The target is signal peptidase I from Lactobacillales.

Target sequence: PNAGQSMKPTLNAGERVLVQRTNQVARYDVIAFKAPLASKGTYVKRIIGVPGDRIWVNETKLYLSEEPIASDNEALPENASRFDLSEEAAAQLRLFQKIPAGHYFVLGDNRTHSSDSRTFGFVEIQAIEGIVVFKIAPFKEIG

Starting minibinder sequence: DRIARQQREAAREVGVRVRVSDEPVAGIRLAVVTYRSDAQLERRLDRLAEDPDLLVLSVDDVQ

The two are predicted to dock like this:
Amino acid sequence: PNAGQSMKPTLNAGERVLVQRTNQVARYDVIAFKAPLASKGTYVKRIIGVPGDRIWVNETKLYLSEEPIASDNEALPENASRFDLSEEAAAQLRLFQKIPAGHYFVLGDNRTHSSDSRTFGFVEIQAIEGIVVFKIAPFKEIG
Amino acid sequence: DRIARQQREAAREVGVRVRVSDEPVAGIRLAVVTYRSDAQLERRLDRLAEDPDLLVLSVDDVQ
Repeated sequence: PNAGQSMKPTLNAGERVLVQRTNQVARYDVIAFKAPLASKGTYVKRIIGVPGDRIWVNETKLYLSEEPIASDNEALPENASRFDLSEEAAAQLRLFQKIPAGHYFVLGDNRTHSSDSRTFGFVEIQAIEGIVVFKIAPFKEIG
Repeated sequence: DRIARQQREAAREVGVRVRVSDEPVAGIRLAVVTYRSDAQLERRLDRLAEDPDLLVLSVDDVQ
């Protein structure tokens, strides 16, 4: 179970977050969203891929580039980010050469303890509740 | 920075002390609100929860 763990060390056990409801989101925002499958609960993840990013899926490996596509025929840059996908996520993402409008690729900051877009594919804008604007943590004197 | 400005504005509106982390966070700075009294915090969070544009979540309860 990844509850409470997926955004470490950014968000830690015992902390709370304030979310502002909005659908105006940007790369690297931490967002709250409704589960994309028939699971329960609220997810909090970081936006890593945004509409227009170039993507390529080879079997279950995703290559993602933040550079905008000038032409659909351009090769991905050598420094493209690489992610291992579930079969379900790969099936969804291989349909595209770029992230489509209203779709976002999200990851937990705690990469090895996160169920995120690598597992369930894109988060659609309709599922987004808002952005995390700050966290609330116990005060620690003499830090 | 648009995110940093939004964070400062939200903290001022909620009336809590804000401590901005010096640690880099990929693509976003998270303001850290600290508290010394659980009772004061809970009252403020209850008022925030009444705002339909806001949502307060416990990290322990999210995926």

Every structure and binding outcome described here is computed, and none has been measured.

## Step 1: L55Q

Against the starting design, which is the current lead, L55Q likely ties on binding. In the binder's third strand, L55 packs against target V19 and shares a backbone hydrogen bond with it. Glutamine keeps that bond but trades the packing for contact with target R21, including a hydrogen bond. The exchange appears even, and the mutation is not retained.

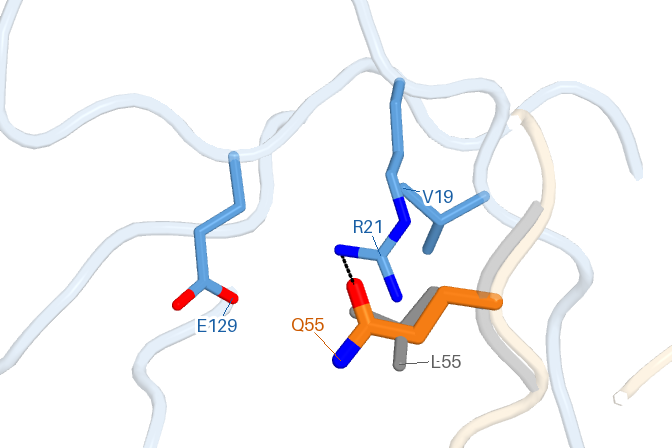
L55Q beside target V19, R21 and E129, with the old side chain in gray, the new one in orange and target residues in blue. These views use one predicted model apiece and draw its polar contacts as dashes; the text counts only contacts that most of the models share.

## Step 2: S58N

Variant S58N is predicted to preserve affinity. On the same strand, serine only grazes target E15 and R16, whereas asparagine lies against R16 and hydrogen-bonds to it. Binder V33 meanwhile loses contact with target I136, which may offset the gain. The lead is unchanged.

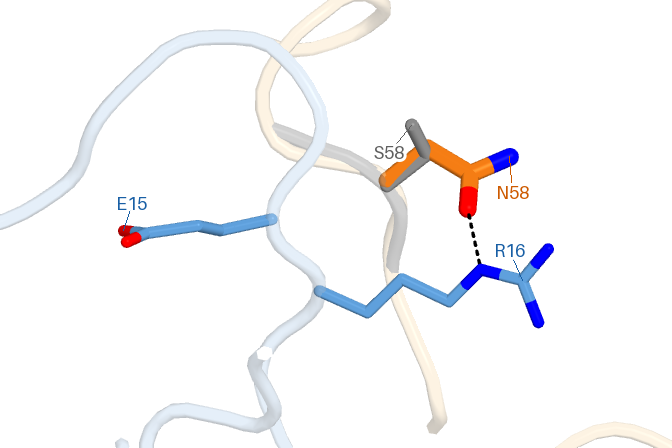
S58N with target E15 and R16.

## Step 3: D60T

With D60T, modelled binding holds steady. D60, in the binder's C-terminal loop, hydrogen-bonds to the backbone of target G14. Threonine gives this up and merely brushes A3, G4, A13 and G14, so the bond seems dispensable. The lead keeps D60.

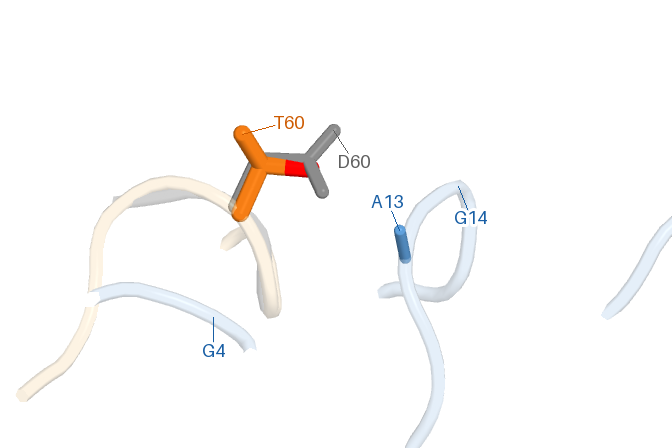
D60T with target G4, A13 and G14.

## Step 4: D60F

Against the current lead, D60F likely loses on binding by a wide margin and is discarded. No reliable bound structure emerges, so the new contacts are unknown. Since threonine is tolerated, the ring's bulk beside the target loop at G14 is a more plausible cause than the missing hydrogen bond.

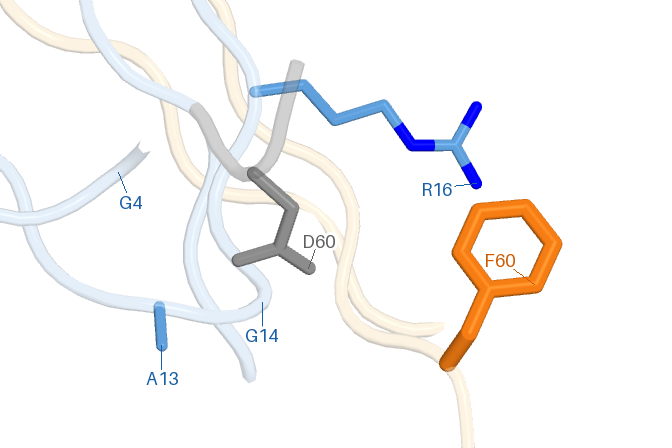
D60F laid onto the earlier design's pose, with target G4, A13, G14 and R16.

## Step 5: R36Q and V56Q

The variant combining R36Q and V56Q is predicted to lower affinity and is set aside. Loop position 36 has no stable target contact with either residue. In the third strand, V56 only skims target V17 and L18, while glutamine rests against R16 and L18, and neighbouring binder L54 loses its contact with L18. Glutamine may displace useful hydrophobic packing, but the two mutations cannot be separated.

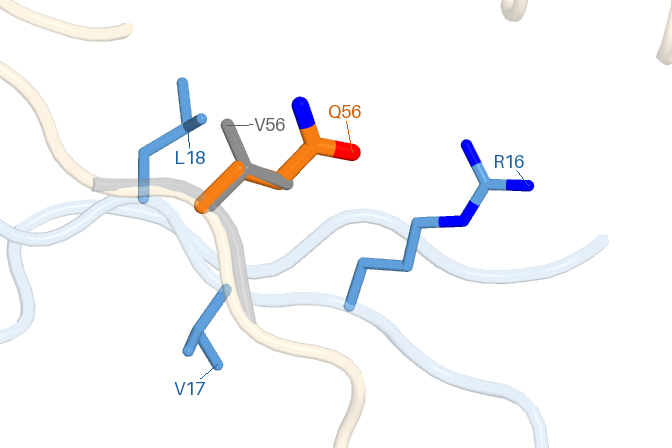
V56Q with target R16, V17 and L18.

## Step 6: D60Y

With D60Y, modelled binding drops sharply, and the lead stands. The complex cannot be placed with confidence. Tyrosine's hydroxyl could in principle replace the hydrogen bond from aspartate to target G14, yet it fares like phenylalanine, which again suggests too little room for a ring.

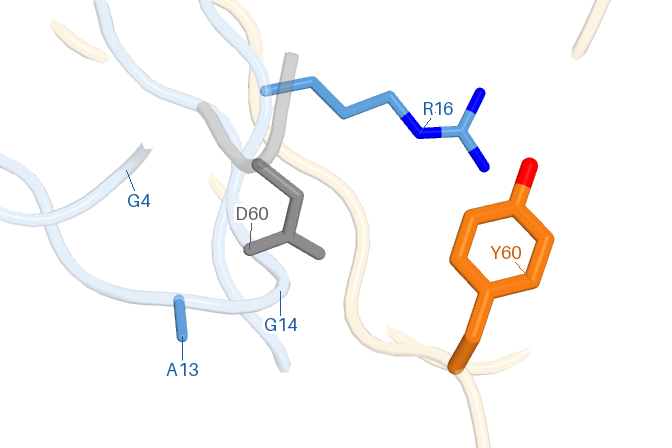
D60Y laid onto the earlier design's pose, with target G4, A13, G14 and R16.

## Step 7: V25D and I28D

Against the current lead, V25D with I28D likely loses heavily on binding and is dropped. Both lie in the loop before the binder's second strand, where V25 makes no lasting target contact and I28 packs against target V30. The variant yields no dependable complex. Placing a carboxylate against valine is a plausible cost, although neither mutation is tested alone.

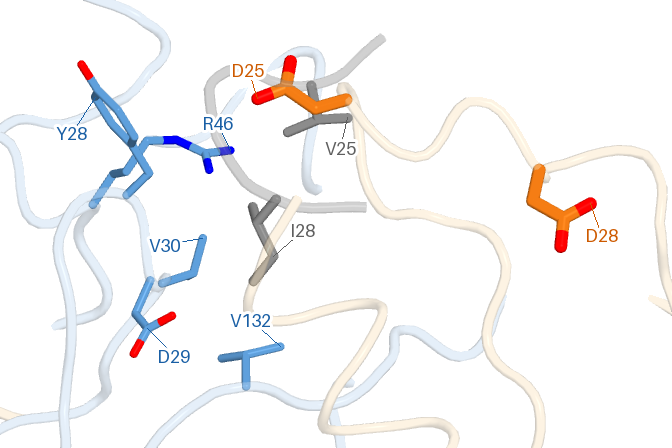
I28D and V25D laid onto the earlier design's pose, with target Y28, D29, V30, R46 and V132.

## Step 8: R36F and L55P

The variant carrying R36F and L55P is predicted to lower affinity greatly and is not kept. Its binding mode is unresolved. R36 has no regular target contact to lose, but L55 pairs with the backbone of target V19. Proline lacks an amide hydrogen and distorts strands, making it the likelier cause, though R36F may contribute.

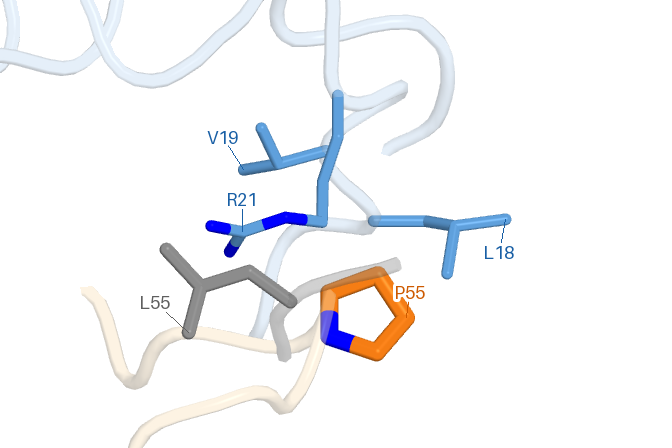
L55P with target L18, V19 and R21.

## Step 9: A31N and R36L

With A31N and R36L, modelled binding holds steady, leaving the lead in place. Position 36 still makes no consistent contact. In the second strand, A31 forms a backbone hydrogen bond with target K135, whereas asparagine only packs there. Binder L30 takes over the bond, L30 and V32 meet target F134, and V33 and T34 lose contacts with I136, A137 and F139. The strand appears to shift at no net cost.

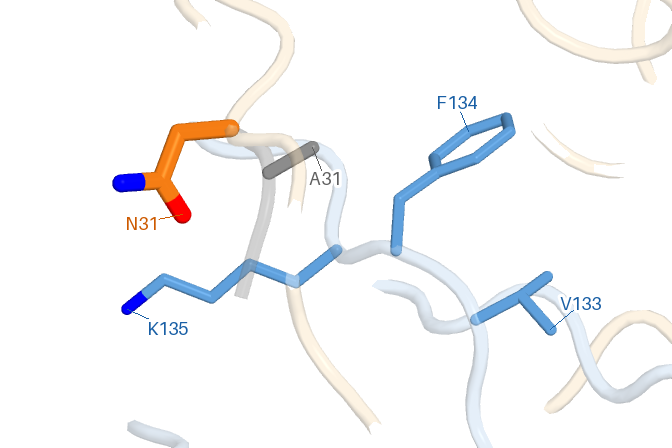
A31N with target V133, F134 and K135.

## Step 10: A31R

Against the current lead, A31R likely ties on binding and is not adopted. Arginine keeps the backbone bond to target K135 and adds no contact of its own. Binder T34 gains target P138, while A26 loses R46 and V33 loses I136. Side-chain identity at position 31 seems to matter little.

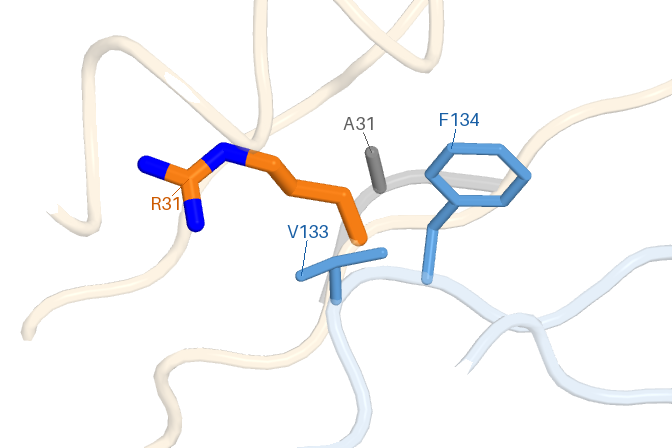
A31R with target V133 and F134.

## Step 11: D60G

Variant D60G is predicted to preserve affinity, so the lead remains. Glycine forfeits the hydrogen bond to target G14 and makes only glancing contact with A3, G4 and A13, while binder L54 loses target Q20. That no side chain is needed supports size as the constraint here.

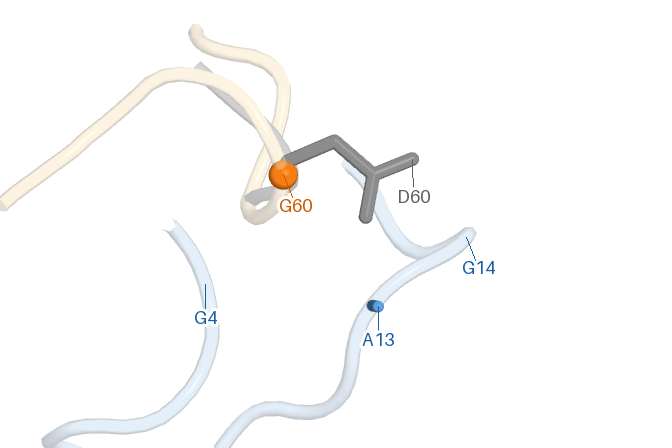
D60G with target G4, A13 and G14.

## Step 12: L55I

With L55I, modelled binding holds steady, and leucine stays. Isoleucine, well suited to strands, keeps the backbone bond and packing with target V19 and also reaches R21. Binder L30 gains target V132 and F134, but A26, V33 and Y35 lose contacts, perhaps cancelling the benefit.

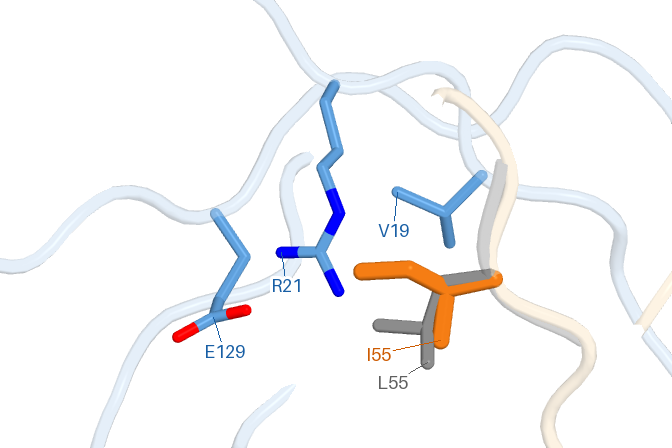
L55I with target V19, R21 and E129.

## Step 13: R2S and A10I

Against the current lead, R2S with A10I likely ties on binding and is not carried forward. Both lie in the binder's first helix, where neither original residue touches the target consistently. Serine remains uninvolved, while isoleucine reaches target F134. The pairing is chemically suitable but brings no evident gain.

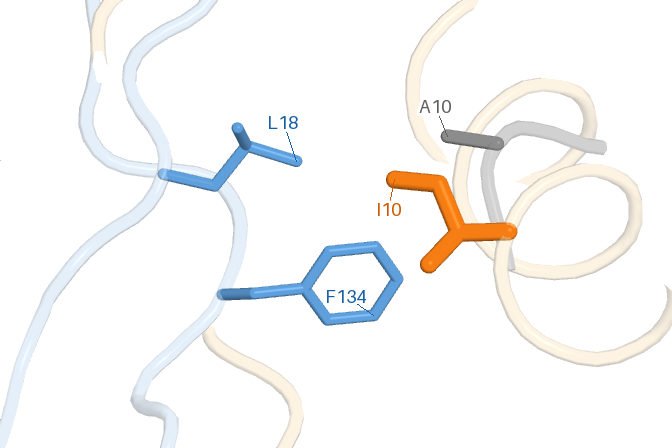
A10I with target L18 and F134, with the old binder laid onto the new pose.

## Step 14: A10F and L55E

The variant combining A10F and L55E is predicted to preserve affinity, and the lead is unchanged. Phenylalanine reaches target L18 and F134, which alanine does not. Glutamate keeps the backbone bond to V19 but exchanges packing there for a salt bridge with target R21. It also approaches the like charge of target E129, and binder L57 loses V17, so gains and losses may balance.

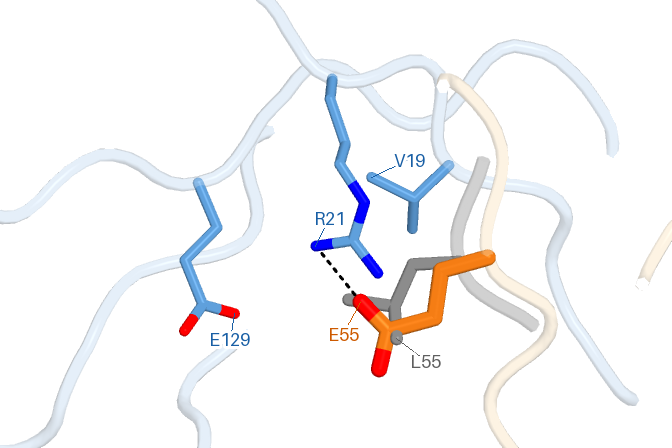
L55E with target V19, R21 and E129.

## Step 15: Q7M

With Q7M, modelled binding rises, and this variant becomes the current lead. In the first helix, Q7 lies against target V133 and hydrogen-bonds to its backbone. Methionine instead packs against L18 and F134, a hydrophobic patch that plausibly suits its flexible, nonpolar chain. Binder I3 gains target Q20, and Y35 gains packing on F139 and a backbone bond to E141, while T34 loses F139. Because A10F reaches the same patch in a variant that only ties, these wider adjustments may be part of the benefit.

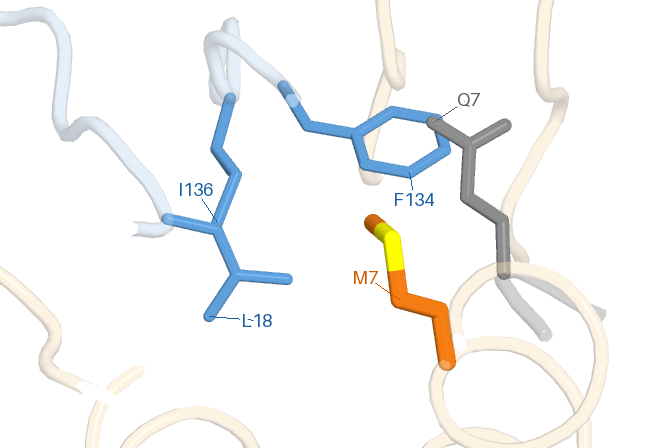
Q7M with target L18, F134 and I136, with the old binder laid onto the new pose.

## Step 16: A4K

Against the current lead, which now carries Q7M, A4K likely loses on binding and is rejected. In the first helix, alanine scarcely reaches target F134, while lysine packs against it. However, binder R29 loses its backbone bonds to target V133 and K135, and I28 loses contact with K135. The longer, charged side chain may push these strands apart.

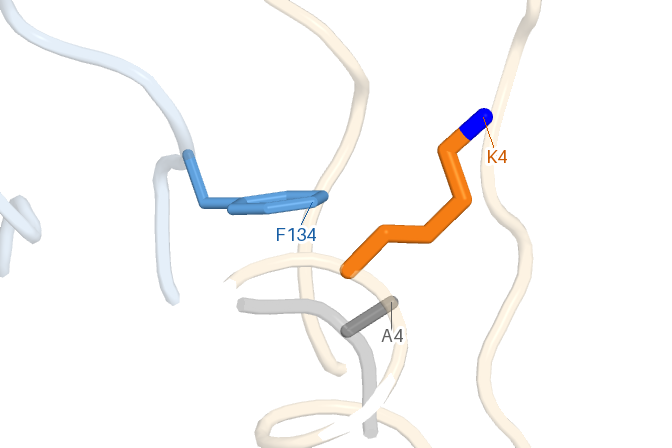
A4K with target F134.

## Step 17: Y35V and R44Y

The variant adding Y35V and R44Y is predicted to enhance affinity greatly and becomes the current lead. At the end of the second strand, Y35 packs against target P138, F139 and K140. Valine gives up this packing but keeps the backbone bonds to F139 and E141. Position 44, in the second helix, has no stable target contact before or after. These contacts do not explain the gain. Valine's preference for strands may help, but neither mutation can be credited alone.

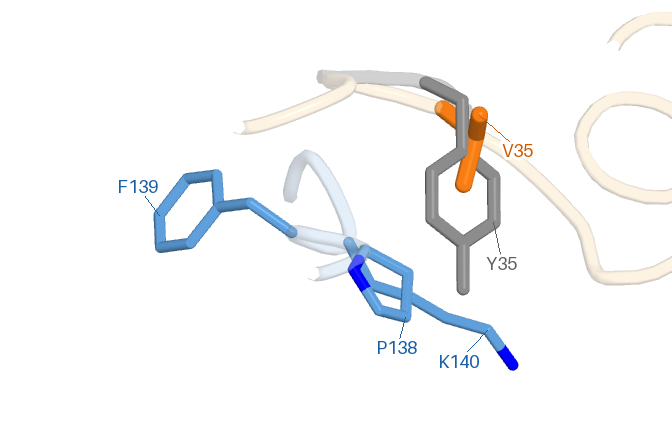
Y35V with target P138, F139 and K140.

## The resulting design and what the target favors

The best design carries Q7M, Y35V and R44Y. Its predicted binding is far better than that of the start, and its interface is modelled with confidence.

Final sequence: DRIARQMREAAREVGVRVRVSDEPVAGIRLAVVTVRSDAQLERYLDRLAEDPDLLVLSVDDVQ

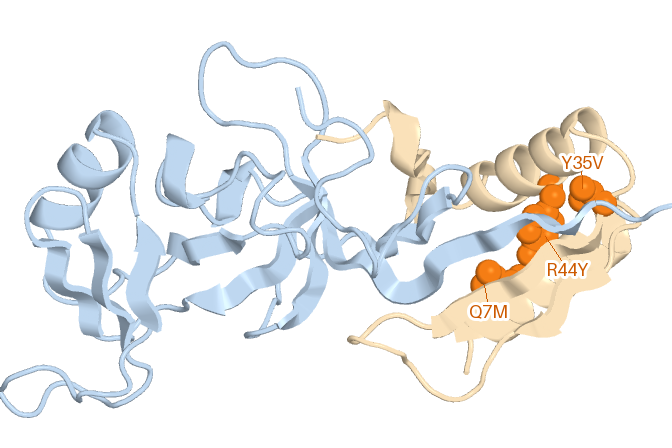
The whole final complex, with the target in pale blue, the binder in pale orange and side chains that differ from the start as orange spheres.

The predictions favor a binder that pairs its backbone with the target along two stretches. Binder R29, A31, V33 and V35 follow the target from V133 to E141, while D53, L55, L57 and V59 run from R21 to E15. The binder's V62 and Q63 add backbone bonds to target G4, S6, T42 and V44. Strand geometry appears to matter more than side-chain identity at position 31, which accepts asparagine or arginine, and at 55, which accepts glutamine, isoleucine or glutamate.

Nonpolar side chains complete the modelled interface, with binder M7 on target L18, F134 and I136, I28 near V30 and V132, and L54 on L18. Salt bridges join binder R17, D38 and E42 to target E141, K140 and R16, respectively, although their value is untested. V35 and Y44 are favored as a pair.

The predictions favor a small residue at position 60 and argue against aromatic rings there and against lysine at position 4. With less certainty, since each comes with another mutation, they also argue against proline at 55, glutamine at 56 and aspartate at 25 and 28. An added side-chain contact is often no improvement, and it appears costly when strand pairing is lost in exchange.